# Swapping residues in an antibody Fv against the chaperone NapD

The target is NapD from Gammaproteobacteria, possibly a single domain of it: MSIAGVLVHTRPERIDAVRTQLTQLPGVEIHAVTPEGKLVVTVEEDDERMTGETVMHMYDIDGVLSAAMIYHHFENDAAEQEASL

The starting Fv is: VH: EVQLVESGGGVVQPGGSLRLSCAVSGFTVSDYFMHWVRQAPGKGLDWVSLISAKEDSTYYADSVKGRFTISRDSSKNSLYLQMNSLRTEDTALYYCAKALSSSLLFFGTGLDIWGQGTMVTVSS VL: DIQMTQSPSSLSASVGDRVTITCRASQSIDKSLNWYQQKPGKAPKLLIYVASKLQSGVPSRFSGSGSGTDFTLTISSLQPEDFATYYCQQSLFIPATFGPGTKVDIK

Co-folded model of the target and the binder:
Amino acid sequence: MSIAGVLVHTRPERIDAVRTQLTQLPGVEIHAVTPEGKLVVTVEEDDERMTGETVMHMYDIDGVLSAAMIYHHFENDAAEQEASL
Amino acid sequence: EVQLVESGGGVVQPGGSLRLSCAVSGFTVSDYFMHWVRQAPGKGLDWVSLISAKEDSTYYADSVKGRFTISRDSSKNSLYLQMNSLRTEDTALYYCAKALSSSLLFFGTGLDIWGQGTMVTVSS
Amino acid sequence: DIQMTQSPSSLSASVGDRVTITCRASQSIDKSLNWYQQKPGKAPKLLIYVASKLQSGVPSRFSGSGSGTDFTLTISSLQPEDFATYYCQQSLFIPATFGPGTKVDIK
């Protein structure tokens, strides 16, 4: 189990379209959207590689200006039940 | 013990200014998104402002934008709301509140700790 | 801005009744909906976050459900201490708008 926090920045007029595309990616949830076009996103996948691939796909979304991983937590098994900060 | 204590409320005339303080104990003020929420007598809750964890990004309700300024001072572990150009419709009990403990940098998981509020009355 | 509405604006119910309060957002907020209880003269108390997650220390008779635009707070068996006003709040977008509140009175 792997969880990454990602700060996605998009043009303000593209928020709805980018939000729609982000939610189609595996394991993605959006937690906050600011008026200037920042989206706070988590990606939860089975392993670190799958999480990394999903984060890389965010760069390909039309209207995304940047996507920066702001934290990453993973575990070899489901032994850890909560994300680290 | 986690606690938020507001102060600085009072009675002012329209056009006046007040600075509200929120003393934080039991956690570091810069580790969480912090909010101001107000409630006019007999009315509902009205979101006012927030300041982000770590980055000091600030956001305001349209009704107060340009007149109110949220800030914090990590050395005093305190949150502030500077209120300028006050109007009668700003009369309310002002709460500070902490966003729920989160593993992420977002404002919106719920407000789990509230102060008891400080009253601001704007009247001529 | 996201408009939040609540229904009903007030209700009266007997101890033991099942009480349902609804909240509607003007556009989808996914599951970013919180519920608060406020008793007269007191600060609001968080009951539920992320639409359905129960805050620590909140009795299990409280539950939340919904996603998108329509959300429900349910009290499965109303108790005398549940006499309060209940607010929903969306927390996906800024401003983090509250609903107008639902006052619950005990008959």

The site is mostly β-strand, including G5, L7, E29 to T34, V40, I70 and Y71, with R19 on a helix and P35 and E36 in a loop. At the start, heavy CDR-H3 lies against the strands, heavy Y59 meets T34 to E36, light CDR-L3 runs along I30 to P35, and light D30 forms a salt bridge with R19.

Antibody residues are marked heavy or light and numbered sequentially along each chain; unmarked residues are the target's. All structures and binding effects here are model predictions, and experiments might show otherwise. Each candidate is built from and compared with the baseline, the best design so far.

## Heavy G108F, light L92F and light A96F

Heavy G108 and light A96 have no steady contact. Light L92 packs on I30, A32 and V33 and makes a backbone hydrogen bond with V33. In this mutant, predicted binding is enhanced, and it becomes the baseline.

The pose shifts. Light F92 keeps the old contacts and adds R19 and H31, heavy F108 covers A32 and V40, and light F96 makes no lasting contact. Light S32 gains a hydrogen bond to the H31 backbone, while heavy F106 leaves H31 and light F93 leaves R19. The rings probably bury more of the strand surface, though no swap is tested alone.

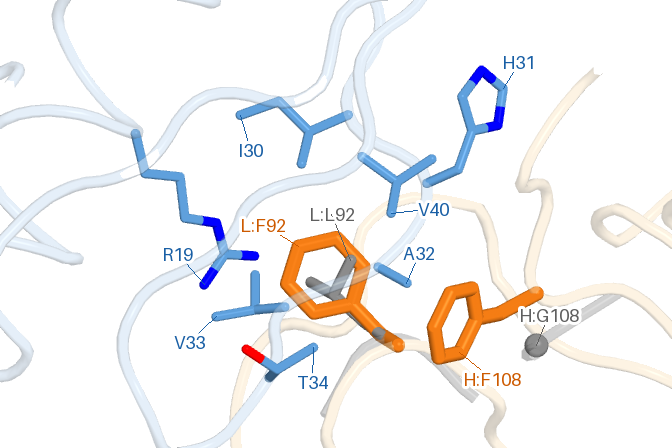
Light L92F and heavy G108F beside R19, I30 to T34 and V40, with old side chains gray, new ones orange and target residues blue. These views use one predicted model apiece and draw its polar contacts as dashes; the text goes by what most predictions agree on, which may be fewer bonds.

## Heavy L104V and heavy F108V

Heavy L104 rests on Y71, and heavy F108 on A32 and V40. Predicted affinity following these swaps turns out about unchanged, so the baseline stays.

Heavy V104 only grazes Y71, and heavy V108 loses steady contact. Apparently neither original contact is essential in this pose.

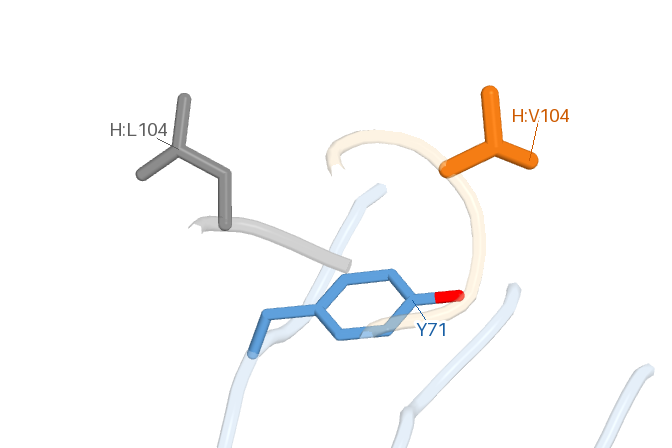
Heavy L104V beside Y71.

## Light I29G and light F92L

Light I29 brushes R19, while light F92 spans R19 and I30 to V33. The swaps yield a binder predicted to grip far less firmly than the baseline, and it is set aside.

No reliable pose emerges. Leucine at light 92 was workable in the starting design, so suspicion also falls on the glycine, which may loosen CDR-L1.

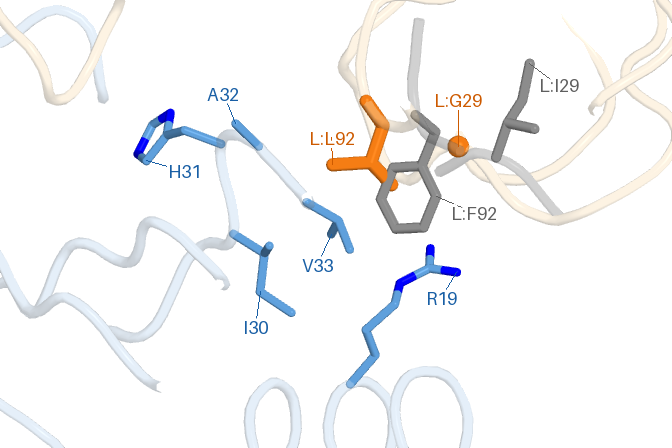
Light F92L and light I29G near R19 and I30 to V33.

## Heavy F106L, light D30N and light I94V

Heavy F106 now has no steady contact, light D30 pairs with R19, and light I94 packs on P35. This mutant's modelled binding is sharply diminished, and the baseline holds.

Its placement is uncertain. Asparagine removes the charge facing R19 and valine shortens the reach toward P35; either could contribute.

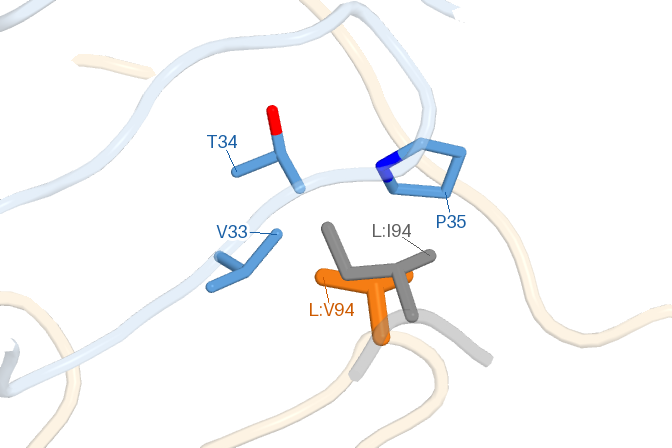
Light I94V beside V33, T34 and P35.

## Light I29D, light S32K and light F92D

Light I29 skims R19, light S32 bonds to the H31 backbone, and light F92 covers R19 and I30 to V33. Computed affinity turns out far lower, and the candidate is dropped.

The model cannot place it with confidence. Burying aspartate against the largely nonpolar patch under light 92 is probably costly, and the other new charges may disturb CDR-L1.

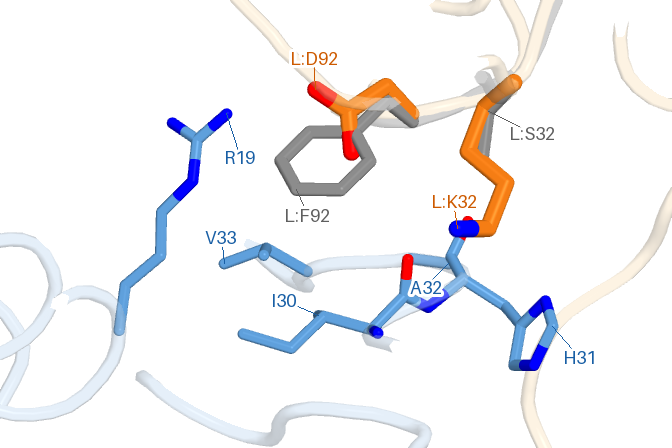
Light F92D and light S32K near R19 and I30 to V33.

## Heavy L104N, light I29T and light F93V

Heavy L104 touches Y71, light I29 is at the edge of R19, and light F93 packs on V33. The resulting binder is expected to hold much more loosely, so nothing carries forward.

There is no dependable pose to inspect. Every swap shrinks a hydrophobic side chain or makes it polar, which could weaken both packing and loop support.

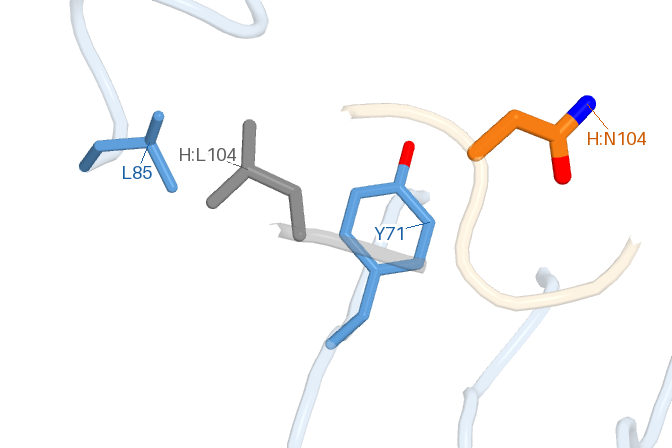
Heavy L104N near Y71 and L85.

## Heavy T109E and light D30E

Heavy T109 has no steady contact, and light D30 makes the salt bridge with R19. Predicted binding is enhanced in this mutant, which becomes the baseline.

Light E30 keeps the bridge, while heavy E109 finds no steady partner. The pose shifts, bringing heavy L105 onto G5, V40 and I70. Glutamate's extra length may let the Fv settle without giving up R19, but the two swaps cannot be separated.

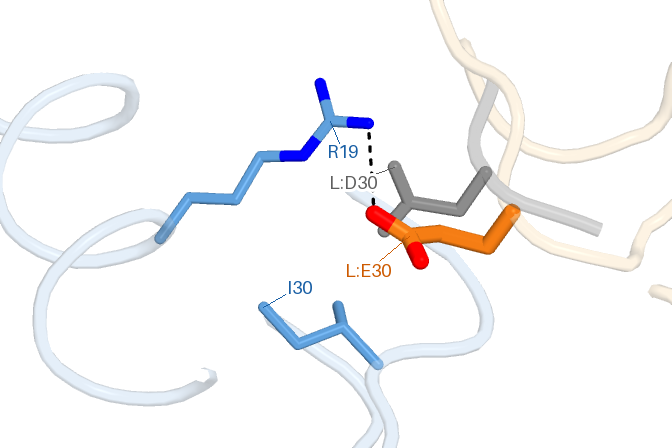
Light D30E beside R19 and I30.

## Heavy L105V, light E30L and light F92W

Heavy L105 sits on G5, L7, V40 and I70, light E30 pairs with R19, and light F92 lies across R19 and I30 to V33. Modelled affinity after these swaps is far lower, and the baseline remains.

No pose is trustworthy. Leucine cannot form the salt bridge, valine may fall short of the hydrophobic patch, and tryptophan may crowd the strand.

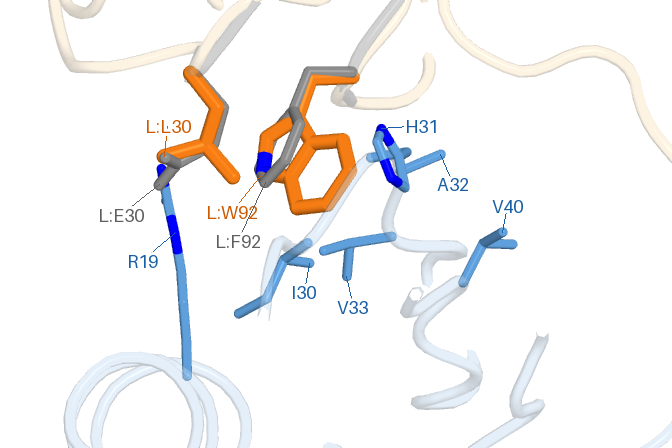
Light F92W and light E30L near R19, I30 to V33 and V40.

## Heavy L104M and heavy F108R

Heavy L104 now lies on S84 and L85 at the target's C-terminus, and heavy F108 on H31, A32 and V40. The pair yields a binder predicted to grip less firmly, and it is not kept.

Heavy R108 forms a salt bridge with E29 and a hydrogen bond to H31, but leaves A32 and V40. Heavy M104 barely reaches L85, and heavy L105 loses G5 and V40. The new polar contacts, including a backbone bond from light I94 to V33, seem not to repay the lost packing.

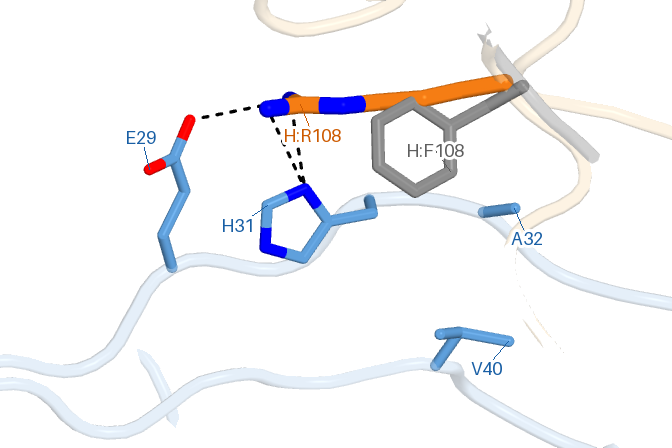
Heavy F108R beside E29, H31, A32 and V40.

## Heavy F107V, light S28Q and light I94L

Heavy F107 packs on A32 and V40, light S28 has a backbone hydrogen bond with R19, and light I94 touches P35. The mutant's computed binding is greatly diminished, leaving the baseline in place.

Its pose is unresolved. Losing the ring over A32 and V40 is a plausible cause, though the light-chain swaps may share responsibility.

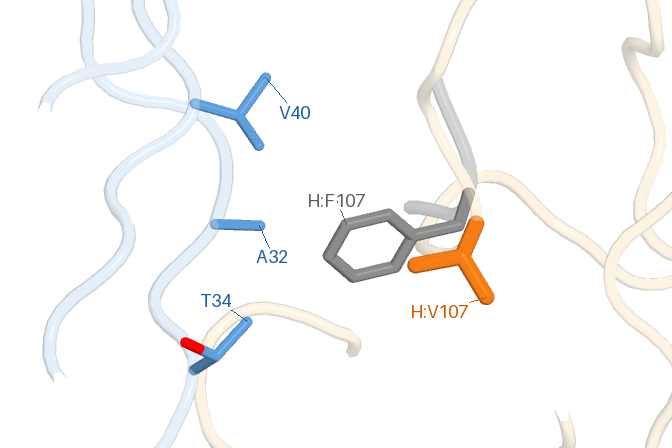
Heavy F107V near A32, T34 and V40.

## Heavy L104I, heavy F106G and light S91T

Heavy L104 rests on S84 and L85, heavy F106 has no steady contact, and light S91 grazes H31 and A32. Predicted affinity turns out far higher, and this candidate becomes the baseline.

Heavy I104 takes over the patch of L7, V40 and I70, while heavy L105 moves from G5 and V40 to Y71. Heavy F107 adds T34, and heavy Y59 loses P35. Heavy G106 and light T91 touch no more than their predecessors. Glycine may let CDR-H3 bend into this arrangement, but the gain belongs to the swaps together.

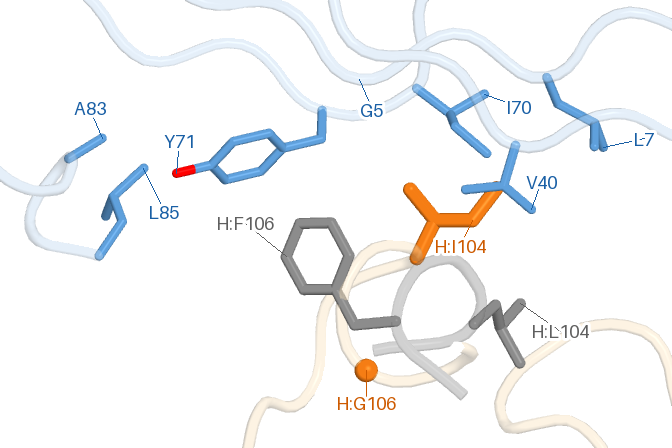
Heavy L104I and heavy F106G near L7, V40, I70, Y71 and L85.

## Heavy I104L and light F92I

Heavy I104 covers L7, V40 and I70, and light F92 covers R19 and I30 to V33. These swaps give a binder expected to grip far less firmly, so the baseline stands.

Heavy L104 keeps the same patch and adds L85. Light I92 retains the backbone bond to V33 but packs only on H31 and A32. The missing ring is therefore the likelier cause, and gains elsewhere, such as light F93 on V33, do not compensate.

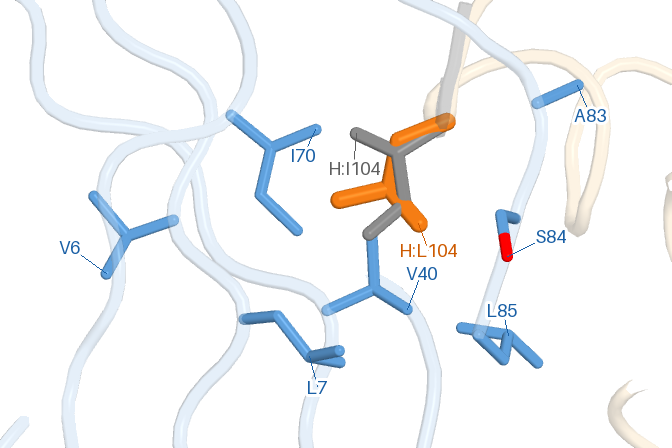
Heavy I104L beside L7, V40, I70 and L85.

## Heavy S102G, heavy I104G and heavy F107V

Heavy S102 has no steady contact, heavy I104 packs on L7, V40 and I70, and heavy F107 on A32, T34 and V40. Predicted binding is severely diminished, and the mutant is discarded.

The model settles on no clear pose. The swaps strip hydrophobic bulk from around V40, and the added glycines probably make the loop floppier.

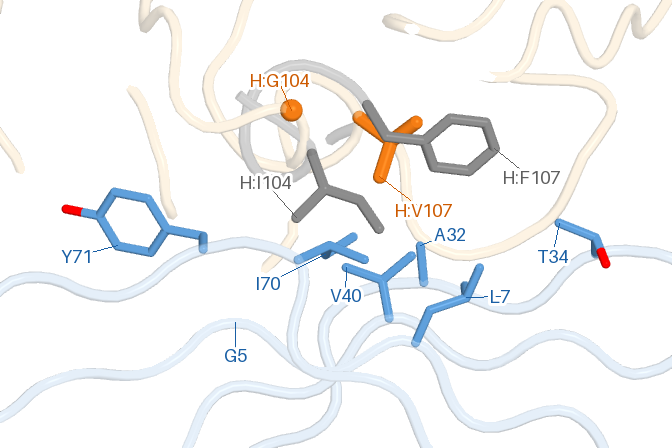
Heavy I104G and heavy F107V near L7, A32, T34, V40 and I70.

## Heavy S103G, heavy I104G and light S32E

Heavy S103 touches Y71, heavy I104 occupies its hydrophobic patch, and light S32 bonds to the H31 backbone. Computed affinity comes out far lower, and the baseline is retained.

Again the placement is unreliable. Glycine leaves nothing to cover L7, V40 and I70, and glutamate may be unable to replace serine's hydrogen bond.

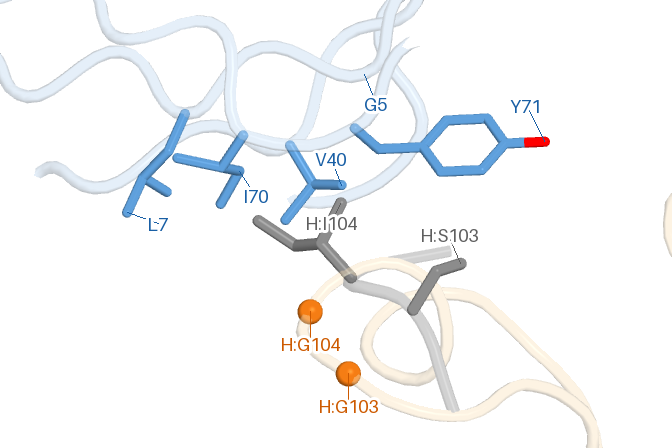
Heavy I104G and heavy S103G near L7, V40, I70 and Y71.

## Heavy L105F, heavy F108V and light S28L

Heavy L105 packs on Y71 and heavy F108 on H31 and V40, while light S28 now only brushes R19. The candidate is predicted to grip much less firmly and is not adopted.

Heavy F105 touches T42 and Y71, heavy V108 touches H31 and A32 but not V40, and light L28 still skims R19. These contacts do not explain so large a drop, especially as heavy F108V was tolerated earlier.

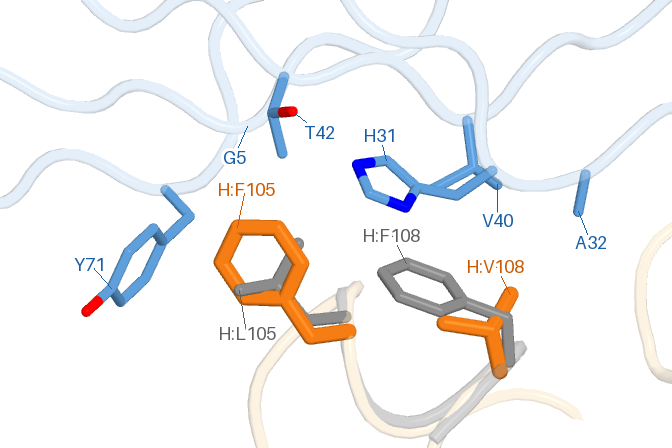
Heavy L105F and heavy F108V near H31, A32, V40, T42 and Y71.

## The resulting design

The best design overall carries heavy L104I, F106G, G108F and T109E with light D30E, S91T, L92F and A96F. It is predicted to bind far better than the start, through a confidently modelled interface.

Its sequence is: VH: EVQLVESGGGVVQPGGSLRLSCAVSGFTVSDYFMHWVRQAPGKGLDWVSLISAKEDSTYYADSVKGRFTISRDSSKNSLYLQMNSLRTEDTALYYCAKALSSSILGFFEGLDIWGQGTMVTVSS VL: DIQMTQSPSSLSASVGDRVTITCRASQSIEKSLNWYQQKPGKAPKLLIYVASKLQSGVPSRFSGSGSGTDFTLTISSLQPEDFATYYCQQTFFIPFTFGPGTKVDIK

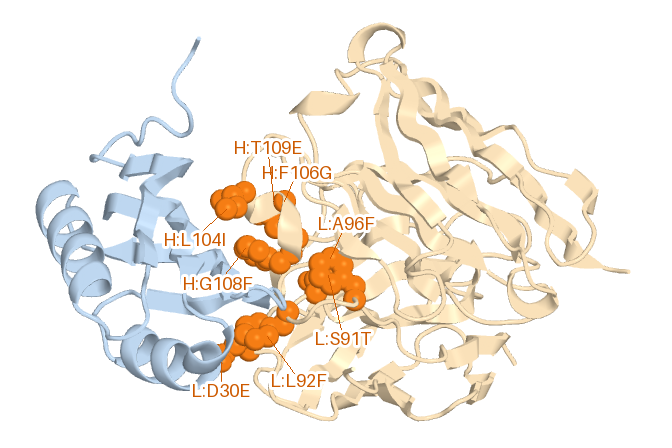
The whole final complex, with NapD pale blue, the Fv pale orange and side chains that differ from the start as orange spheres.

## What NapD wants from a binder

The predictions favor hydrophobic coverage of the strands: a branched aliphatic residue at heavy 104 on L7, V40 and I70, and phenylalanine at heavy 107 over A32, T34 and V40. They also favor phenylalanine at light 92, spanning R19 and I30 to V33 while its backbone bonds to V33. Phenylalanine suits heavy 108, although the evidence that it needs a ring is mixed, and glycine at heavy 106 may help the loop fit.

Around this core, the favored design keeps an acid at light 30 for R19, serine at light 32 for the H31 backbone, isoleucine at light 94 on P35 and leucine at heavy 105 on Y71. Heavy Y59 hydrogen-bonds to E36, and heavy E55 pairs with K38.

The predictions argue against glycine at heavy 104, shrinking heavy 107, replacing the ring at light 92, neutralizing light 30, putting small or polar residues at light 29, and trading nonpolar packing for new charges. Because swaps always come in groups, each of these single-position lessons remains an inference.